Researcher: The target is an alkyl sulfatase C-terminal domain-containing protein from Methanomicrobia: MKITPGGFGAIDDHFVPFMPISDLLRIMAVRLNATKSLDKDMIVALSLTDMKNRAEPSDYSLHIRTGILEALPKEAETAEFTVATDSLVWKNLGLGKLDPHEAVEKGEVTITGGEPEAFYEFLGLFN

The starting nanobody, numbered sequentially along its chain, is: DVQLVESGGGLVQPGGSLRLSCAASESTFADQYNAWYRQGPGEQRELVAVIFFTDVKLYADSVKGRFTISRDNAKNMVYLLMSNLRPEDTAVYYCNRNDEDPWGQGTQVTVSS

This is the structural model for those sequences.
């Protein structure tokens, strides 16, 4: 017997600000759709604008290759584009709580080195 | 598919303690944040505690300092140690792992003199 997952809202919005980025990135790696991403080999640079302290990384290299996401806490040496946003916005995007189109339109996410459409396509690889 | 079974509930006097257990029926590839929820009579289910993959633990304000979430990954178990229980803690308690797991039957905790 298969039961539909509990879905959106398993993590109360009150707790999202306190979720570590490394936990969020692991959730995203698990949610990467293998079929949609099998033919991909791309690097996206993530810059978390509110995390400018030395205790936690503010920059990540997000490498998707053959259905696997590798997220490393370092500046990407090459990237198709850079996503700049604060960590709360990024977590809400990764948890599916925030529409990426709205986030870009409202200026909550800045895309450089590429077009917003590439960002939407990138996030569309995740379930 | 993973099924979760809650246990350890019961009737306890105010100030008492209980330890709830959450057992998973099978291993999964799902992310590993785990949470306890509760639903009191006529109320909506509310998040009580969460433990993230990094072992960061968060609690609802109403239970901070009284409840402790923990897990044993080798046994695929999650626990909720409840201390200094109050009548308002009376509820059915549920565990869940990320937003992909189905809800179990829960375990009733009743705090009454």
């Amino acid at each position: 017997m298969k039961i539909t997952p509990g879905g959106f809202g398993a993590i109360d919005d009150h707790f999202v600000p306190f979720m570590p980025i490394s936990d969020l990135l692991r959730i995203m790696a698990v949610r990467l759709n293998a079929t949609k991403s099998l033919d991909k080999d791309m690097i996206v640079a993530l810059s978390l604008t509110d995390m400018k302290n030395r205790a936690e990384p503010s920059d990540y290299s997000l490498h998707i290759r053959t259905g696997i996401l590798e997220a490393l806490p370092k500046e990407a040496e090459t990237a198709e584009f850079t996503v700049a946003t604060d960590s709360l916005v990024w977590k809400n995007l990764g948890l599916g709580k925030l529409d990426p189109h709205e986030a870009v339109e409202k200026g909550e996410v800045t895309i450089t080195g590429g077009e917003p459409e590439a960002f939407y396509e990138f996030l569309g690889l995740f379930n | 598919d993973v099924q979760l079974v809650e246990s350890g509930g019961g009737l306890v006097q105010p100030g008492g303690s209980l330890r709830l257990s959450c057992a998973a029926s099978e291993s999964t590839f799902a992310d590993q944040y785990n949470a306890w929820y509760r639903q009191g009579p006529g109320e909506q289910r509310e998040l009580v505690a969460v433990i993230f993959f990094t072992d960061v633990k968060l609690y609802a304000d109403s239970v901070k300092g009284r409840f402790t979430i923990s897990r044993d990954n080798a046994k695929n178990m999650v626990y909720l140690l409840m201390s200094n229980l109050r009548p308002e803690d009376t509820a059915v308690y549920y565990c869940n792992r990320n937003d992909e797991d189905p809800w179990g039957q829960g375990t009733q905790v009743t705090v009454s003199s």

Modeller: All structures and binding effects here are computed, not measured.

Researcher: The binder's CDR2 residue Phe52 rests against target Ile11, Met19, Pro20 and Asp23. Is F52R predicted to help or harm binding?

Modeller: Harm, and no reliable pose emerges. A charge probably suits this largely nonpolar patch poorly.

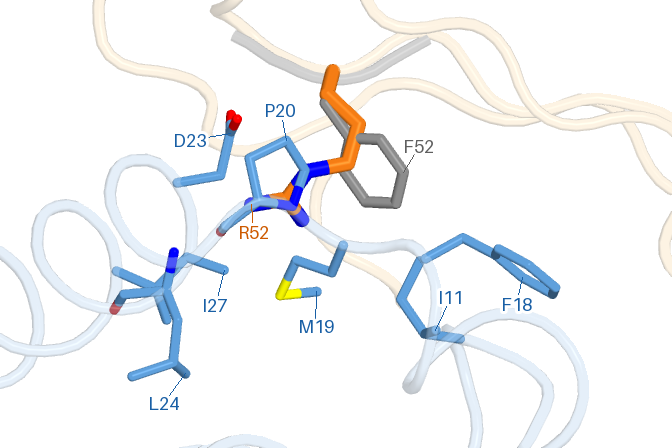
F52R laid onto the earlier pose near target Ile11, Met19 and Asp23, with the old side chain gray, the new orange and target residues blue. The close-ups each come from a single predicted structure, whose polar contacts are dashed; a bond that most other predictions lack is treated as absent in the text.

Researcher: Binder Asp31 in CDR1 grazes target Val30; Asp99 in CDR3 touches target Ala10 and forms a salt bridge with target Arg31. Does D31S with D99G tighten or loosen the modelled complex?

Modeller: Neither. Ser31 meets Val30 and Gly99 only brushes Ala10, so the salt bridge seems dispensable.

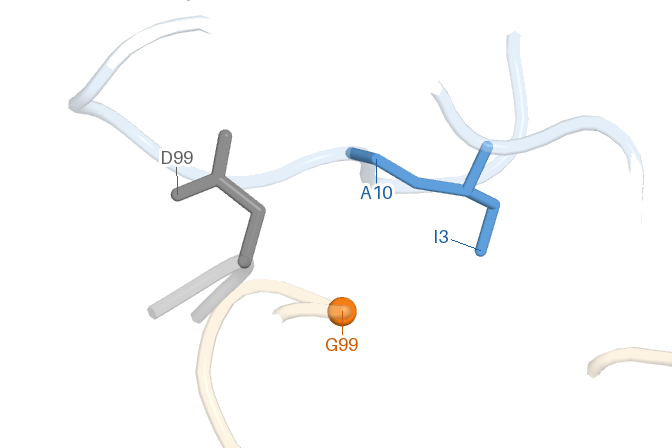
D99G near target Ile3 and Ala10, with the old binder laid onto the new pose.

Researcher: Binder Gln32 has no stable contact. True or false: Q32L changes predicted binding very little.

Modeller: False; it improves, giving a new running best. Leu32 nestles against target Arg26, Ile27 and Val30, probably burying nonpolar helix surface. Binder Tyr33 lets go of Ile27, while Asp99 gains target Gly9.

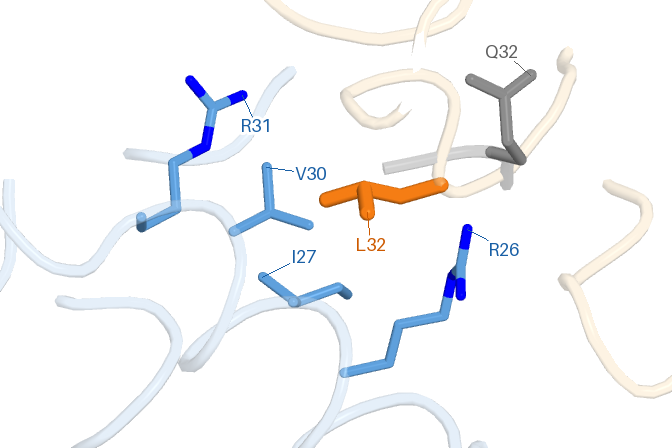
Q32L beside target Arg26, Ile27 and Val30.

Researcher: Binder Phe29 touches target Val30, and Tyr33 touches target Ile11. Which is predicted to bind more tightly, F29L with Y33F or the running best?

Modeller: They look equivalent, so neither replacement is kept. Leu29 loses Val30, but Phe33 adds target Ala10 and Ile27, and binder Asp31 pairs with target Arg26. Gains and losses may cancel.

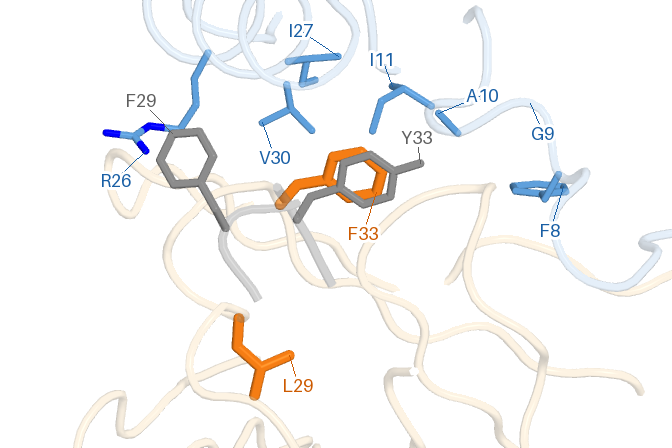
Y33F and F29L near target Ala10, Ile11, Ile27 and Val30.

Researcher: Binder Tyr33 and Asp99 contact target Ile11 and Gly9, respectively. Briefly: Y33H with D99N, and predicted binding?

Modeller: Impaired. The pose shifts, His33 moves to target Phe15, and Asn99 disengages. Polar histidine may suit Ile11 less well, though either replacement could be responsible.

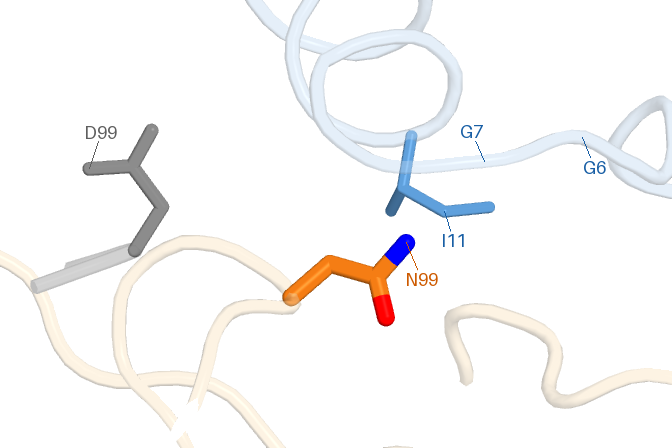
D99N near target Gly6, Gly7 and Ile11, with the old binder laid onto the new pose.

Researcher: Binder Phe53 lies on target Arg26. Its backbone hydrogen-bonds to target Asp23, as do Thr54's backbone and hydroxyl. Should F53L with T54R help or harm in the model?

Modeller: Harm, severely, leaving no dependable pose. Losing the ring or crowding Asp23 could each explain it.

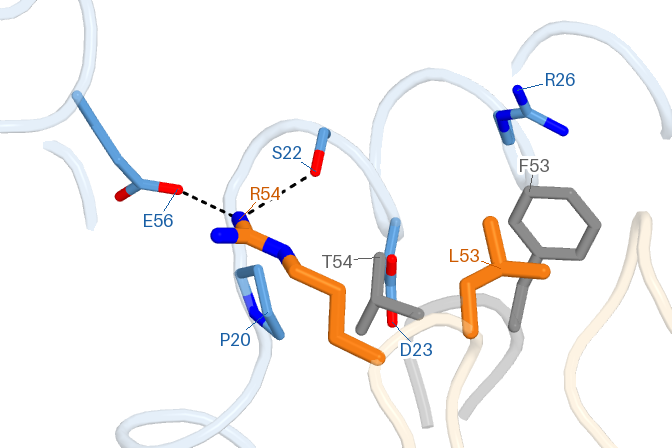
T54R and F53L near target Asp23 and Arg26.

Researcher: Binder Thr54 holds target Asp23, while Asp101 has no lasting contact. Does T54I with D101E tighten or loosen the computed complex?

Modeller: It loosens it greatly, and the pose is uncertain. Isoleucine lacks the hydroxyl that bonds to Asp23, a likely but unisolated cause.

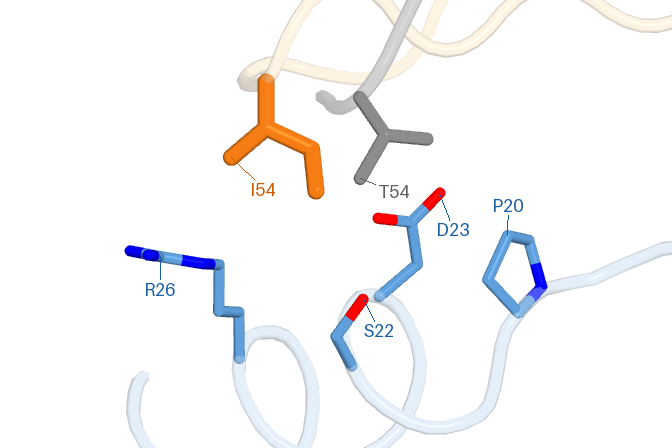
T54I near target Pro20, Ser22 and Asp23.

Researcher: Binder Thr54 bonds to target Asp23, and Asp99 touches target Gly9. True or false: T54S with D99G barely changes predicted binding.

Modeller: False; it improves, and both enter the running best. Ser54 keeps both hydrogen bonds, Gly99 skims target Gly6, Gly7 and Phe8, and binder Tyr33 regains target Ile27. Smaller residues may seat more easily, but neither earns the credit alone.

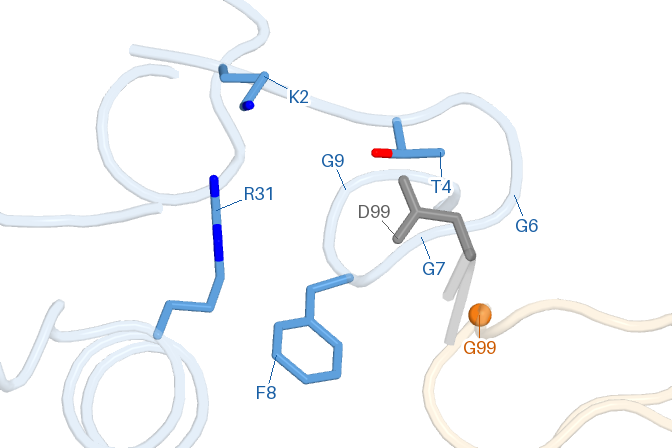
D99G beside target Gly6, Gly7 and Phe8.

Researcher: Binder Phe53's ring covers target Arg26. Which does the model favor, F53S or the running best?

Modeller: The running best. Ser53 hydrogen-bonds to target Asp23 and Arg26, but binder Asp31 loses its backbone bond to Arg26. The new bonds apparently cannot fully replace the ring.

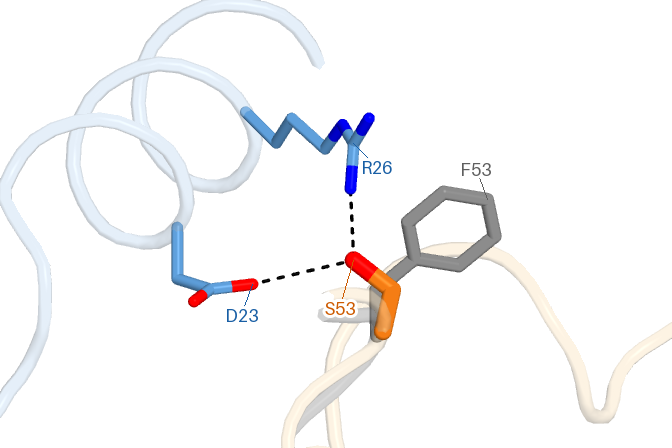
F53S beside target Asp23 and Arg26.

Researcher: Starting from that same ring on target Arg26, briefly: F53L alone, and predicted binding?

Modeller: Badly impaired, with no trustworthy pose. Leucine offers neither an aromatic face for arginine nor serine's hydrogen bonds, which may explain its faring worse.

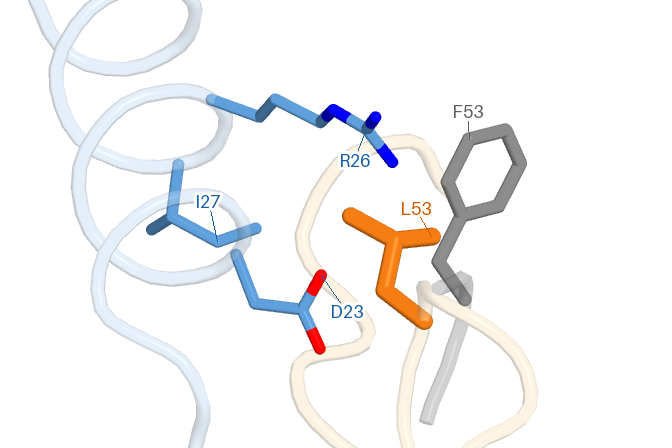
F53L near target Asp23, Arg26 and Ile27.

Researcher: Binder Phe53 contacts target Asp23 and Arg26, and Glu100 grazes target Gly6. Is F53W with E100Q expected to help or harm?

Modeller: Neither, really, so the running best stands. Trp53 preserves both contacts, consistent with a preference for aromatic rings. Gln100 reaches target Met1, while binder Tyr33 loses target Ile27.

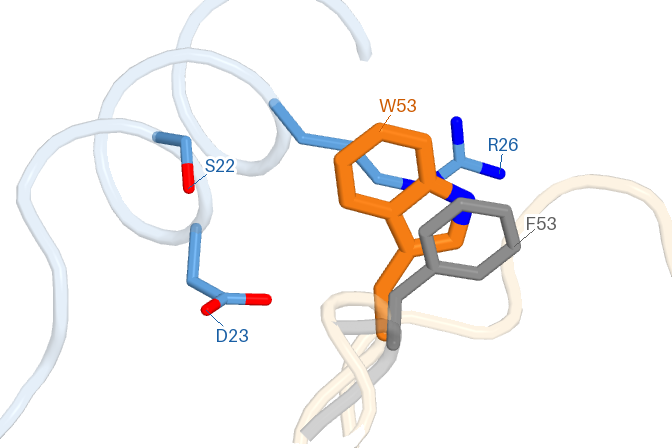
F53W beside target Ser22, Asp23 and Arg26.

Researcher: Binder Tyr33 touches target Ile11 and Ile27, and Phe52 shares Ile11. Does Y33R with F52Y tighten or loosen the modelled complex?

Modeller: It loosens it sharply, with no credible pose. Both add polarity around Ile11, which probably favors nonpolar neighbors.

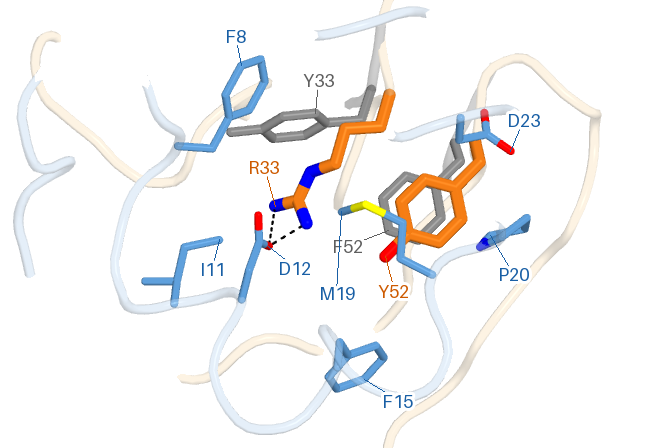
F52Y and Y33R near target Ile11, Phe15 and Met19.

Researcher: Binder Asn98 has no regular partner, and Glu100 brushes target Gly6. True or false: N98Q with E100W leaves predicted binding much the same.

Modeller: False; it deteriorates. Gln98 only grazes target Phe8, Gly9 and Arg31, and Trp100 finds no partner. Binder Asp31 also loses its backbone bond to target Arg26, which may contribute.

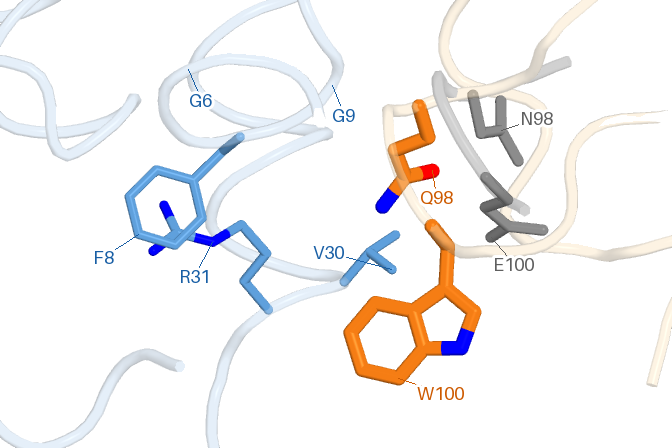
N98Q and E100W near target Phe8, Gly9 and Arg31.

Researcher: Binder Asp31 makes a salt bridge and backbone bond with target Arg26, and Gly99 skims the target's Gly6 loop. Which should bind more tightly in the model, D31W with G99Q or the running best?

Modeller: The running best. The pose shifts and neither new residue holds a contact. Added bulk or the lost Arg26 bonds could be why.

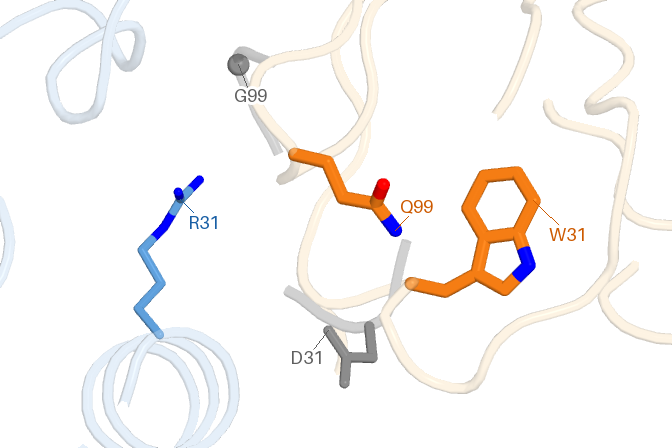
G99Q and D31W with target Arg31, the old binder laid onto the new pose.

Researcher: Binder Tyr33 touches target Ile11 and Ile27; Asn98 has no stable contact. Briefly: Y33F with N98D, and predicted binding?

Modeller: Improved, and both join the running best. Phe33 keeps only Ile11, and Asp98's backbone hydrogen-bonds to target Arg31, whose charge may also favor an acid nearby. Y33F was neutral alongside F29L, hinting at Asp98 without isolating it.

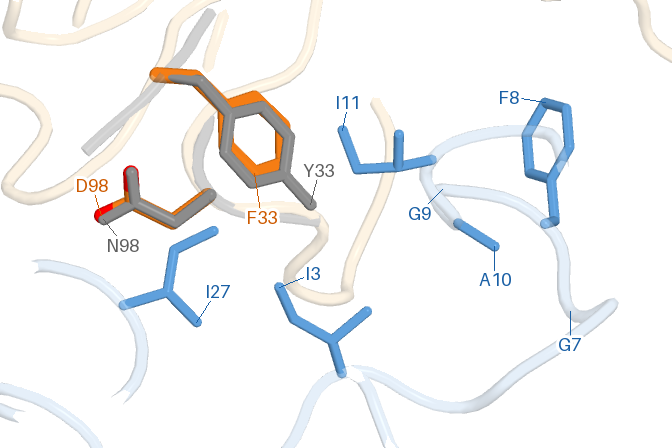
Y33F and N98D near target Gly9, Ile11 and Ile27.

Researcher: Binder Ser54 bonds to target Asp23, and Tyr59 brushes target Phe15. Is S54Q with Y59V predicted to help or harm?

Modeller: Harm, greatly, and no convincing pose remains. Glutamine may be too long to reproduce serine's bonds, although Y59V could contribute.

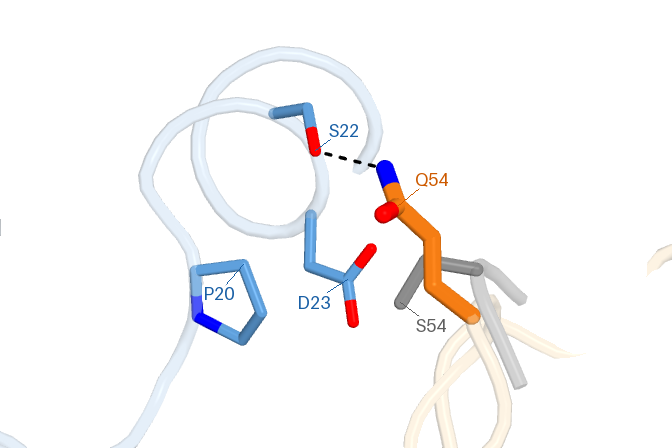
S54Q near target Pro20, Ser22 and Asp23.

Researcher: Binder Phe33 rests on target Ile11, with Tyr59 just reaching target Phe15. Does F33I with Y59R tighten or loosen the computed complex?

Modeller: It loosens it greatly. The pose shifts, Ile33 moves to Phe15, Arg59 holds nothing, and binder Tyr37 loses its hydrogen bonds to the target backbone at Gly9 and Ala10. Being nonpolar may not suffice at 33, though Y59R clouds that inference.

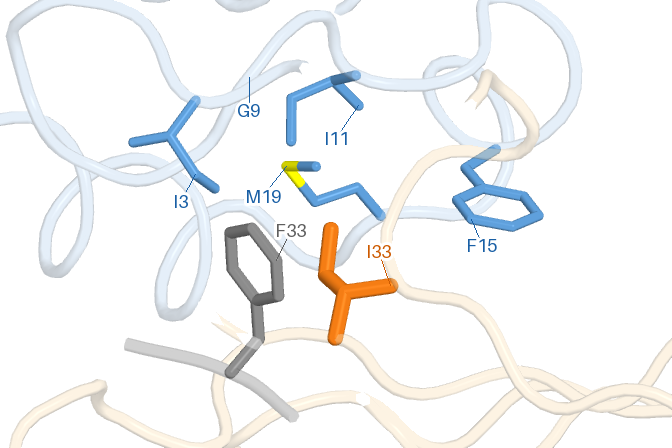
F33I near target Gly9, Ile11 and Phe15.

Researcher: Which design is best overall?

Modeller: The one carrying Q32L, Y33F, T54S, N98D and D99G. It is predicted to bind far better than the start, with moderate confidence in the interface: DVQLVESGGGLVQPGGSLRLSCAASESTFADLFNAWYRQGPGEQRELVAVIFFSDVKLYADSVKGRFTISRDNAKNMVYLLMSNLRPEDTAVYYCNRDGEDPWGQGTQVTVSS

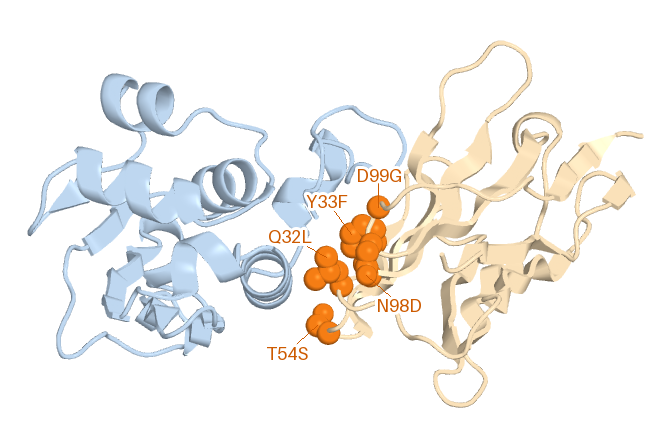
The final complex, with the target pale blue, the binder pale orange and side chains that differ from the start as orange spheres.

Researcher: What does this target want from a binder?

Modeller: The predictions favor leucine at binder position 32 against target Arg26, Ile27 and Val30, and phenylalanines at 33 and 52 around target Ile11. They favor an aromatic ring at 53 on Arg26 and a small hydroxyl side chain at 54 for target Asp23. Binder Asp31 and Asp98 bond to target Arg26 and Arg31, and Gly99 is accepted, though their individual contributions are uncertain.

Unvaried binder residues complete the modelled interface: Tyr37, Arg45 and Trp103 hold the target loop from Gly7 to Ala10, while Leu47, Val50 and Leu58 cover target Phe15.

The predictions disfavor arginine at 52 and leucine or serine at 53. On evidence from paired replacements only, they also disfavor larger residues at 54, histidine, arginine or isoleucine at 33, and added bulk at 31 and 98 to 100.